# A nanobody against a DUF4279 protein from Rosenbergiella

A greasy leucine sits next to a charged lysine in a loop of the target, a DUF4279 domain-containing protein from Rosenbergiella. The binder, a nanobody, covers this loop and the neighboring strands and helix. Every structure here is modelled, and each verdict on binding comes from a computed assessment of the interface, not an experiment.

Target sequence: MNKLKGRWVEVSSDYPSCKGCYATLTIYPKLLHPDIISEMLGITPTRQNIIGEKITNSMGRTREIKKSGWFLSTENIVLSKDLREHLDWILDKIEPASQAIEKLQSRKETTMSISCVWHSLTGDGGPVLWPEQMIRISNLNLELSLDVCFFVDEQ

Starting nanobody: QVQLQESGGGLVQAGGSLRLSCAASGNLSDDSATGWYRQAPGKEREFVASIAWDGLTAYADSVKGRFTISRDNAKNTVYLQMNSLKPEDTAVYYCAVVQPPEDDPDEVYFYWGQGTQVTVSS

This is the structural model for those sequences.
């Protein structure tokens, strides 16, 4: 009876209960400049924030960045509604850098996790993960956080 | 409470060199990082270079190979050696120190100097 658990859900880029999803490797280096993260990992982030810089928006308003951040995100890169395809993309990019990831994790000031966003189309459901993806994440000693949103903010 | 005093700015011809100094005083943490930022007229403040507590350095792409950041721990002073200066390097240069708070793991304290003018003429 239990031999098909976790194998019921085939991969589908049009995952029926999902409105959209993405995954992000998130690193908060605190005192390290984000370029050090890029050099150690050999990976160009999709976005970074550098503490102390100022950003001017299209309306001419300026704000100071208060917290450095390094982000490798699947948003607008992986177009699947199946989170498993987003996680494979992240893991394939970062697994070759496993030794550098371990070095960064040994530092007292850096924090590192995979953050997932999953938006429900139907008001229920959620993402599926493969056992081998859970093993790969565990071998990298990464927390996985899931932000599963079941409705649009109406307030 | 950290106070920062920049020095070494001035007027120099293109291709010349300057060395900026940032002397720190006050309650400086062993874990602090020091950086240089600059702001040209009509532009936003941008990162130039930094040196972490363990000596790791980073540079903006626009200054790599021309600028070198270094630290003298005996004097609590960080230097920015600027070689092969270009008119585009004209800006007010600010020293900044970042250090962790003892009781707030999600915060950092960021201290700024008053700035020193660097002007590169063609």
């Amino acid at each position: 009876m239990n031999k098909l658990k976790g194998r019921w859900v085939e991969v589908s880029s049009d995952y029926p209960s999902c409105k959209g999803c993405y995954a992000t490797l998130t690193i908060y280096p605190k005192l390290l400049h984000p370029d050090i993260i890029s050099e150690m990992l050999g990976i160009t982030p999709t976005r970074q924030n550098i503490i102390g810089e100022k950003i001017t928006n299209s309306m001419g308003r300026t704000r100071e960045i208060k917290k450095s951040g390094w982000f490798l995100s699947t948003e607008n890169i992986v177009l699947s509604k199946d989170l498993r395809e987003h996680l494979d993309w992240i893991l394939d990019k970062i697994e070759p850098a496993s030794q550098a990831i371990e070095k960064l994790q040994s530092r007292k000031e850096t924090t590192m996790s995979i953050s997932c966003v999953w938006h429900s189309l139907t008001g229920d459901g959620g993402p599926v993960l493969w056992p081998e993806q859970m093993i790969r994440i565990s071998n990298l000693n990464l927390e996985l956080s899931l932000d599963v949103c079941f409705f649009v903010d109406e307030q | 409470q950290v106070q920062l005093q920049e020095s070494g700015g001035g007027l120099v011809q293109a291709g010349g060199s300057l060395r900026l100094s940032c002397a720190a005083s006050g309650n400086l943490s062993d874990d602090s990082a020091t950086g240089w930022y600059r702001q040209a007229p009509g532009k936003e403040r941008e990162f130039v270079a930094s040196i972490a507590w363990d000596g790791l350095t980073a540079y903006a792409d626009s200054v790599k190979g021309r600028f070198t950041i270094s630290r003298d721990n005996a004097k609590n002073t960080v230097y920015l050696q600027m070689n092969s200066l270009k008119p585009e390097d004209t800006a007010v240069y600010y020293c900044a120190v970042v250090q962790p708070p003892e009781d707030d793991p999600d915060e950092v304290y960021f201290y700024w100097g008053q700035g020193t003018q660097v002007t590169v003429s063609s």

Residues are numbered sequentially along each chain, not by an antibody scheme. Each variant is compared with the parent sequence, the best design so far.

## Around the target's Leu31 and His33

The binder mutation Ser32→Asn, in CDR1, leaves predicted binding about the same. Neither side chain keeps a lasting contact with the target, so the parent sequence is retained.

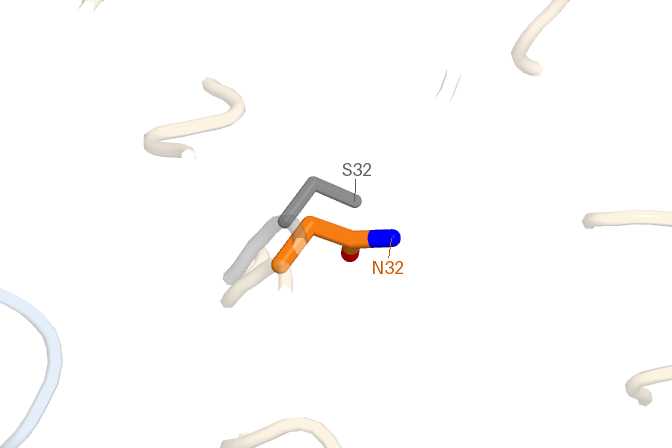
Ser32→Asn, with the old side chain gray and the new one orange; target residues, blue in these close-ups, are too distant to appear here. Only one of the repeated predictions is pictured each time, with dashes for its possible hydrogen bonds; the description keeps to bonds found in a majority of the models.

With Val108→Gln in CDR3, predicted binding is weaker. Valine grazes the target's Leu31, Ile51 and Lys66, whereas the glutamine variant cannot be placed reliably. A longer, polar side chain may suit this partly hydrophobic spot poorly.

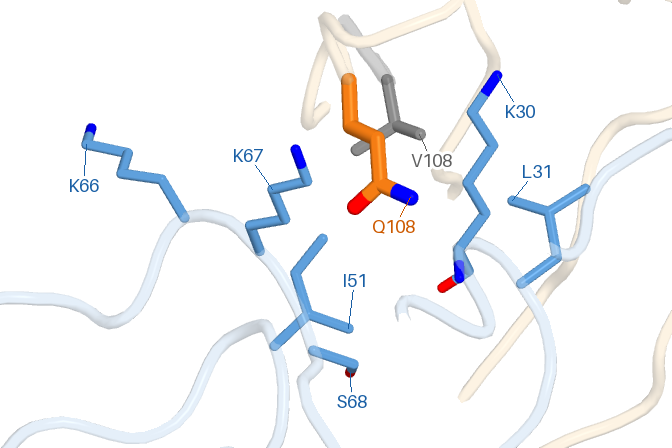
Val108→Gln near the target's Leu31, Ile51 and Lys66.

Ser50→Tyr, in CDR2, makes no real difference to predicted binding. Serine only brushes the target's His33, while tyrosine lies against Leu31, Leu32 and His33 and hydrogen-bonds to the Leu31 backbone. Added contacts do not guarantee a gain, and serine stays.

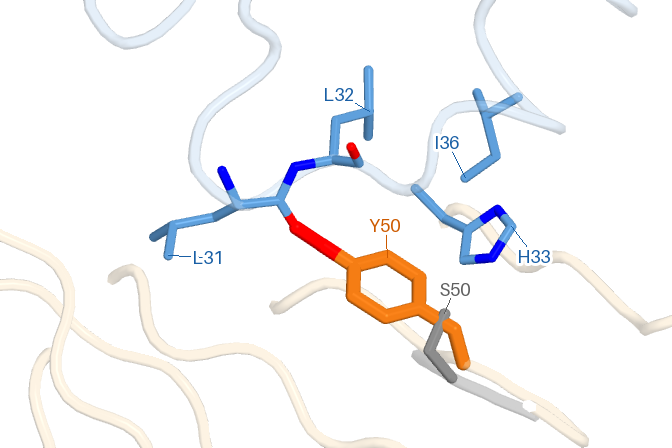
Ser50→Tyr with the target's Leu31, Leu32, His33 and Ile36.

Ala58→Pro, also in CDR2, weakens predicted binding. Alanine nestles against the target's His33 and Ile36, but proline leaves the binding arrangement uncertain. Its rigid ring and missing amide hydrogen may disturb the local backbone.

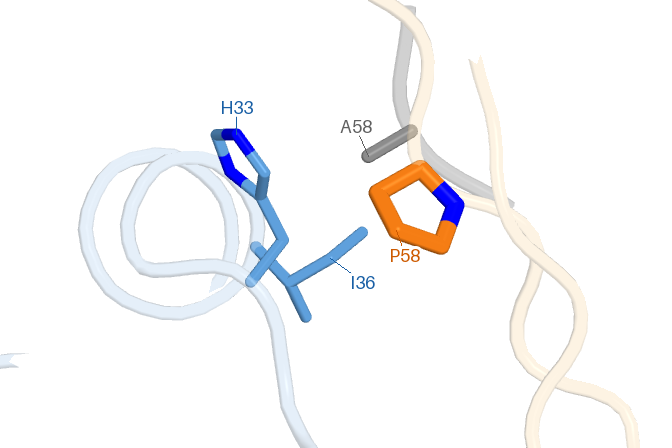
Ala58→Pro beside the target's His33 and Ile36.

## The charged rim from Arg107 to Glu109

Predicted binding is weaker for Asp31→Tyr in CDR1. The aspartate lightly touches the target's Leu31 and Lys108, and no dependable complex emerges with tyrosine. Losing a negative charge near the lysine could be responsible, as could the added bulk.

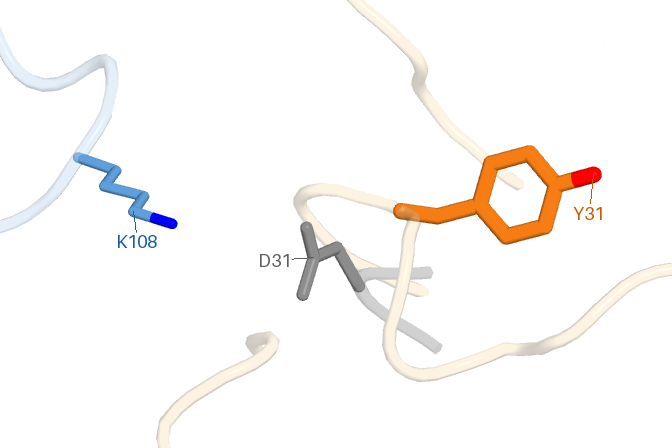
Asp31→Tyr near the target's Lys108.

In CDR2, Asp54→Glu gives weaker predicted binding. Aspartate forms a salt bridge with the target's Arg107. Glutamate keeps the charge, yet its variant has no trustworthy pose, suggesting that side-chain length matters in this parent sequence.

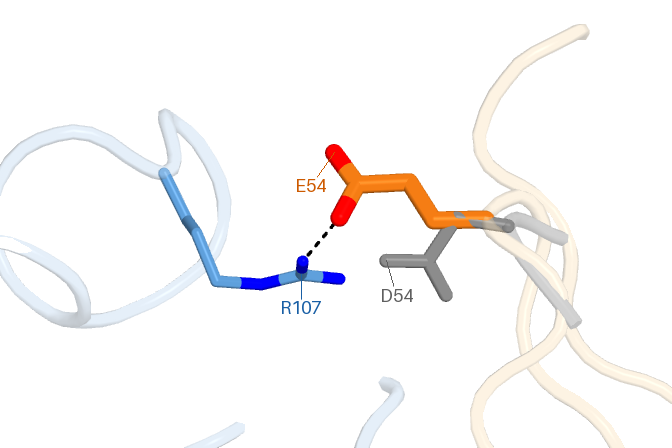
Asp54→Glu opposite the target's Arg107.

Asp54→Asn lowers predicted binding too. Asparagine is similar in size but neutral, so it cannot form the salt bridge, which may be why the model settles on no clear arrangement.

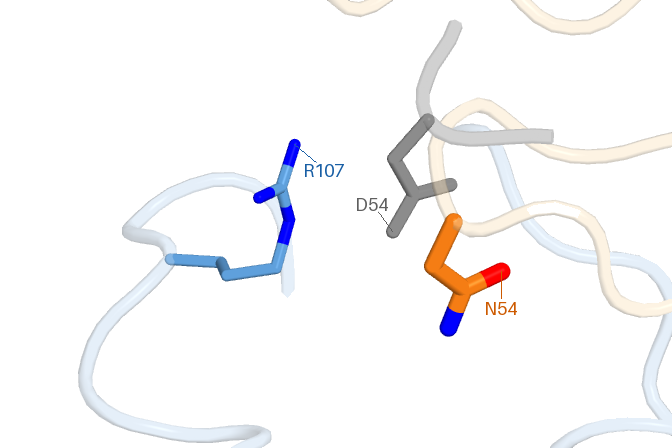
Asp54→Asn with the target's Arg107.

For Pro100→Lys in CDR3, predicted binding is weaker. Proline just reaches the target's Leu31, and with lysine the nanobody's placement becomes doubtful. A positive charge may be unwelcome beside that leucine and its neighbor Lys30.

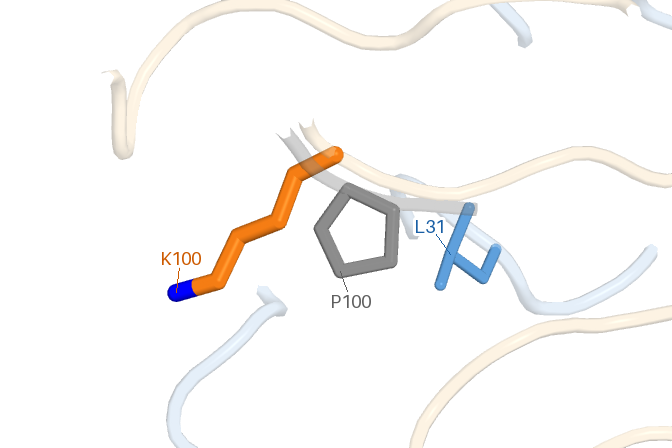
Pro100→Lys next to the target's Leu31.

Asp54→Lys also reduces predicted binding. No reliable pose is found, plausibly because a positive side chain replaces the acid that paired with the target's Arg107.

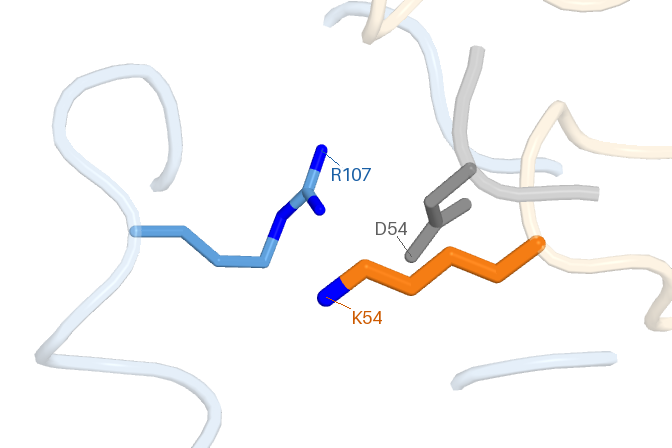
Asp54→Lys facing the target's Arg107.

One position earlier, Trp53→Arg yields weaker predicted binding. Tryptophan donates a hydrogen bond to the target's Glu109. Arginine could in principle pair with that acid, but the modelled complex is too uncertain to show it. This parent sequence may depend on the tryptophan contact, and it stands unchanged.

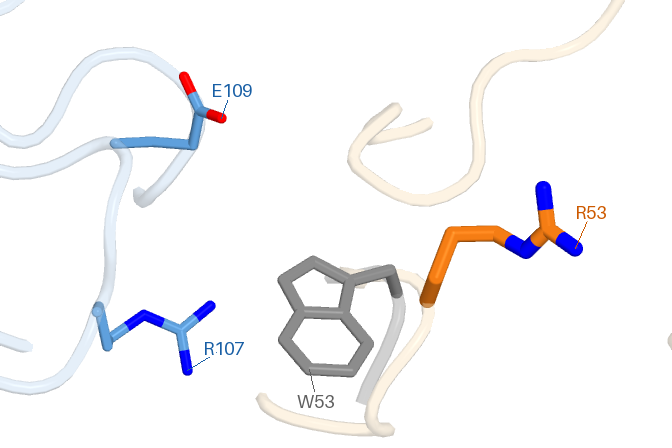
Trp53→Arg near the target's Arg107 and Glu109.

## CDR3 between the target's Leu31 and Ile51

Val98→Trp makes predicted binding much stronger. Valine rests on the target's Leu31 alone, whereas tryptophan spans Leu31 and Ile51 and hydrogen-bonds to the backbone at Lys30 and Leu31. The binder's Val108 now presses on Ile51 as well. The indole probably suits this site because it combines a broad hydrophobic face with a hydrogen-bond donor. This variant becomes the parent sequence.

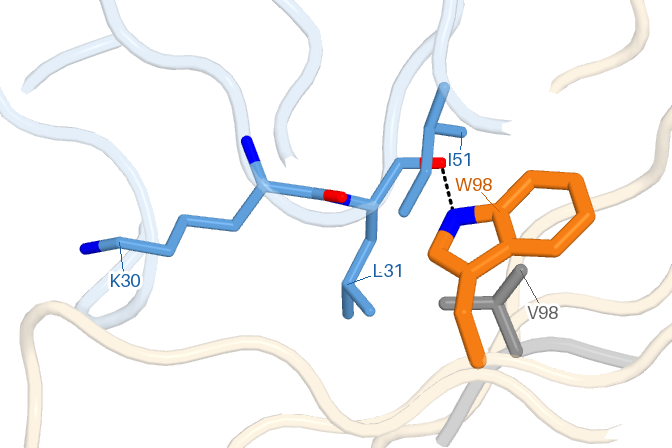
Val98→Trp among the target's Lys30, Leu31 and Ile51.

Adding Phe110→Leu strengthens predicted binding further. Phenylalanine lies against the target's Ile51 and Gly52, while leucine meets Ile51 and Glu64. Meanwhile, the binder's Trp98 loses its hydrogen bond to Leu31, and Pro100 eases away from that residue. The contacts do not explain the gain, though a smaller side chain may fit better alongside the tryptophan. Leu110 is carried forward.

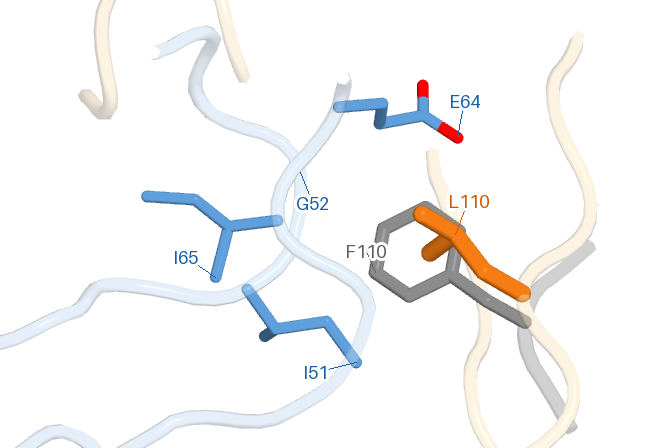
Phe110→Leu with the target's Ile51, Gly52, Glu64 and Ile65.

## CDR2 along the target's Ile36 and Arg107

On this parent sequence, Leu56→Val leaves predicted binding essentially level. Both side chains sit against the target's Leu32 and Ile36, so the shorter one appears sufficient. Trp98 regains its hydrogen bond to the target's Leu31 without evident benefit, and Leu56 is kept.

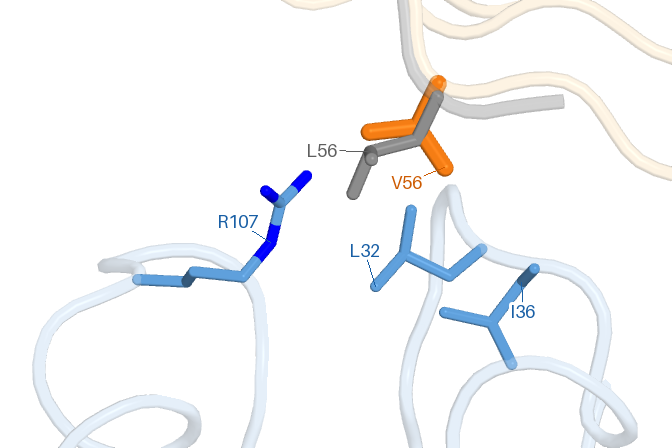
Leu56→Val near the target's Leu32, Ile36 and Arg107.

Asp54→Glu, now alongside Trp98 and Leu110, has little effect on predicted binding. Glutamate preserves the salt bridge to the target's Arg107, and the Trp98 hydrogen bond to Leu31 reappears. The same mutation hurt the starting design, so a better-anchored CDR3 may make the extra length tolerable. Aspartate remains.

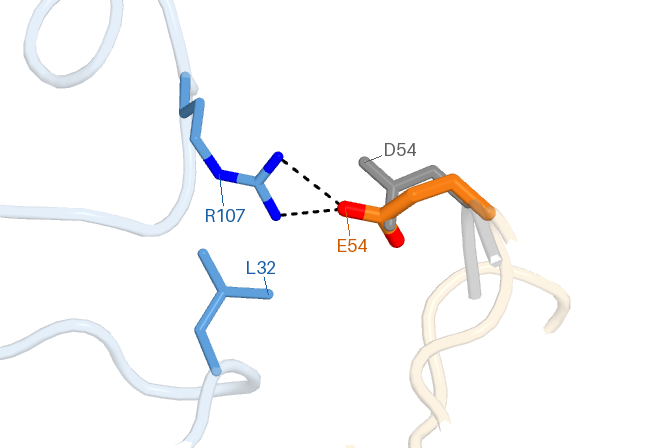
Asp54→Glu beside the target's Leu32 and Arg107.

When Trp53→Arg is made in this parent sequence, predicted binding is about unchanged. Here tryptophan only skims the target's Leu31, Arg107 and Glu109, and arginine holds no persistent contact. Trp98 again recovers its bond to Leu31. With the Glu109 hydrogen bond already absent, position 53 seems to have less to lose than before. The mutation is not adopted.

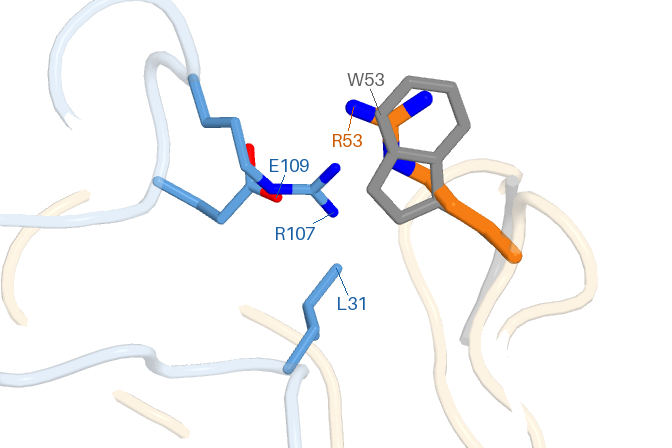
Trp53→Arg with the target's Leu31, Arg107 and Glu109.

## CDR3 over the target's Lys30 and Leu31

Predicted binding is stronger with Pro100→Leu, which is kept. Where proline makes only glancing contact with the target's Leu31, leucine settles against Lys30, Leu31 and Glu109. The Trp98 hydrogen bond to Leu31 returns too, but it also did so in variants that gained nothing, making the new packing the likelier cause. Leucine offers reach without the charge of lysine, although lysine was tried in a different parent sequence.

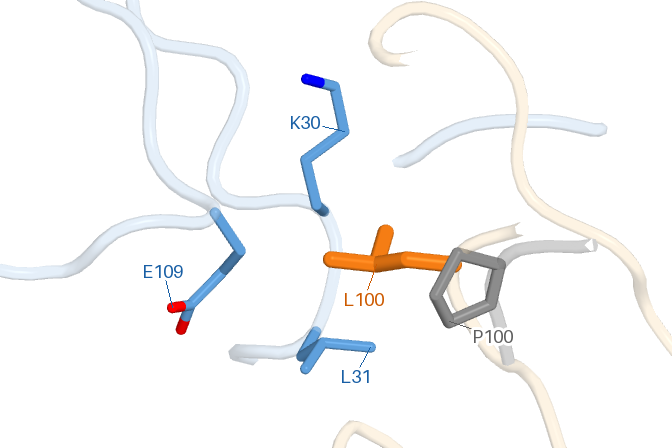
Pro100→Leu among the target's Lys30, Leu31 and Glu109.

## The whole interface

The best design overall carries Val98→Trp/Pro100→Leu/Phe110→Leu, all in CDR3. Its predicted binding is far stronger than that of the starting nanobody, and its interface is modelled with confidence.

Final nanobody: QVQLQESGGGLVQAGGSLRLSCAASGNLSDDSATGWYRQAPGKEREFVASIAWDGLTAYADSVKGRFTISRDNAKNTVYLQMNSLKPEDTAVYYCAVWQLPEDDPDEVYLYWGQGTQVTVSS

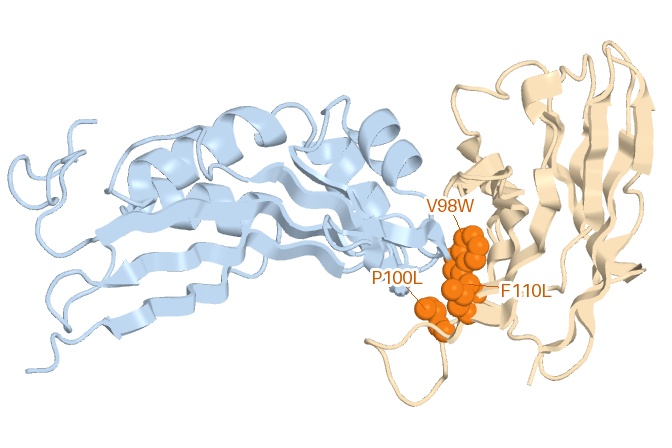
The final complex, with the target pale blue, the binder pale orange and the side chains that differ from the start shown as orange spheres.

The predictions favor hydrophobic cover for the target's Leu31 and Ile51. On the binder, that means tryptophan at 98, which also bonds to the loop backbone, with leucine at 100 and 110 and valine retained at 108.

Around this core, they favor acids at binder positions 31 and 54, which form salt bridges with the target's Lys108 and Arg107 in the final model. Alanine at 58 and leucine or valine at 56 suit the patch around the target's Ile36. The framework residues Tyr37, Arg45, Phe47 and Trp112 hold the target's stretch from Ile50 to Glu53, with Arg45 also pairing with Glu64, though none of them was varied.

Judging from the starting design, the binder should avoid tyrosine at 31, asparagine or lysine at 54, proline at 58, lysine at 100 and glutamine at 108. Arginine at 53 and glutamate at 54 are tolerated only with Trp98 and Leu110 in place, and even then bring no predicted advantage.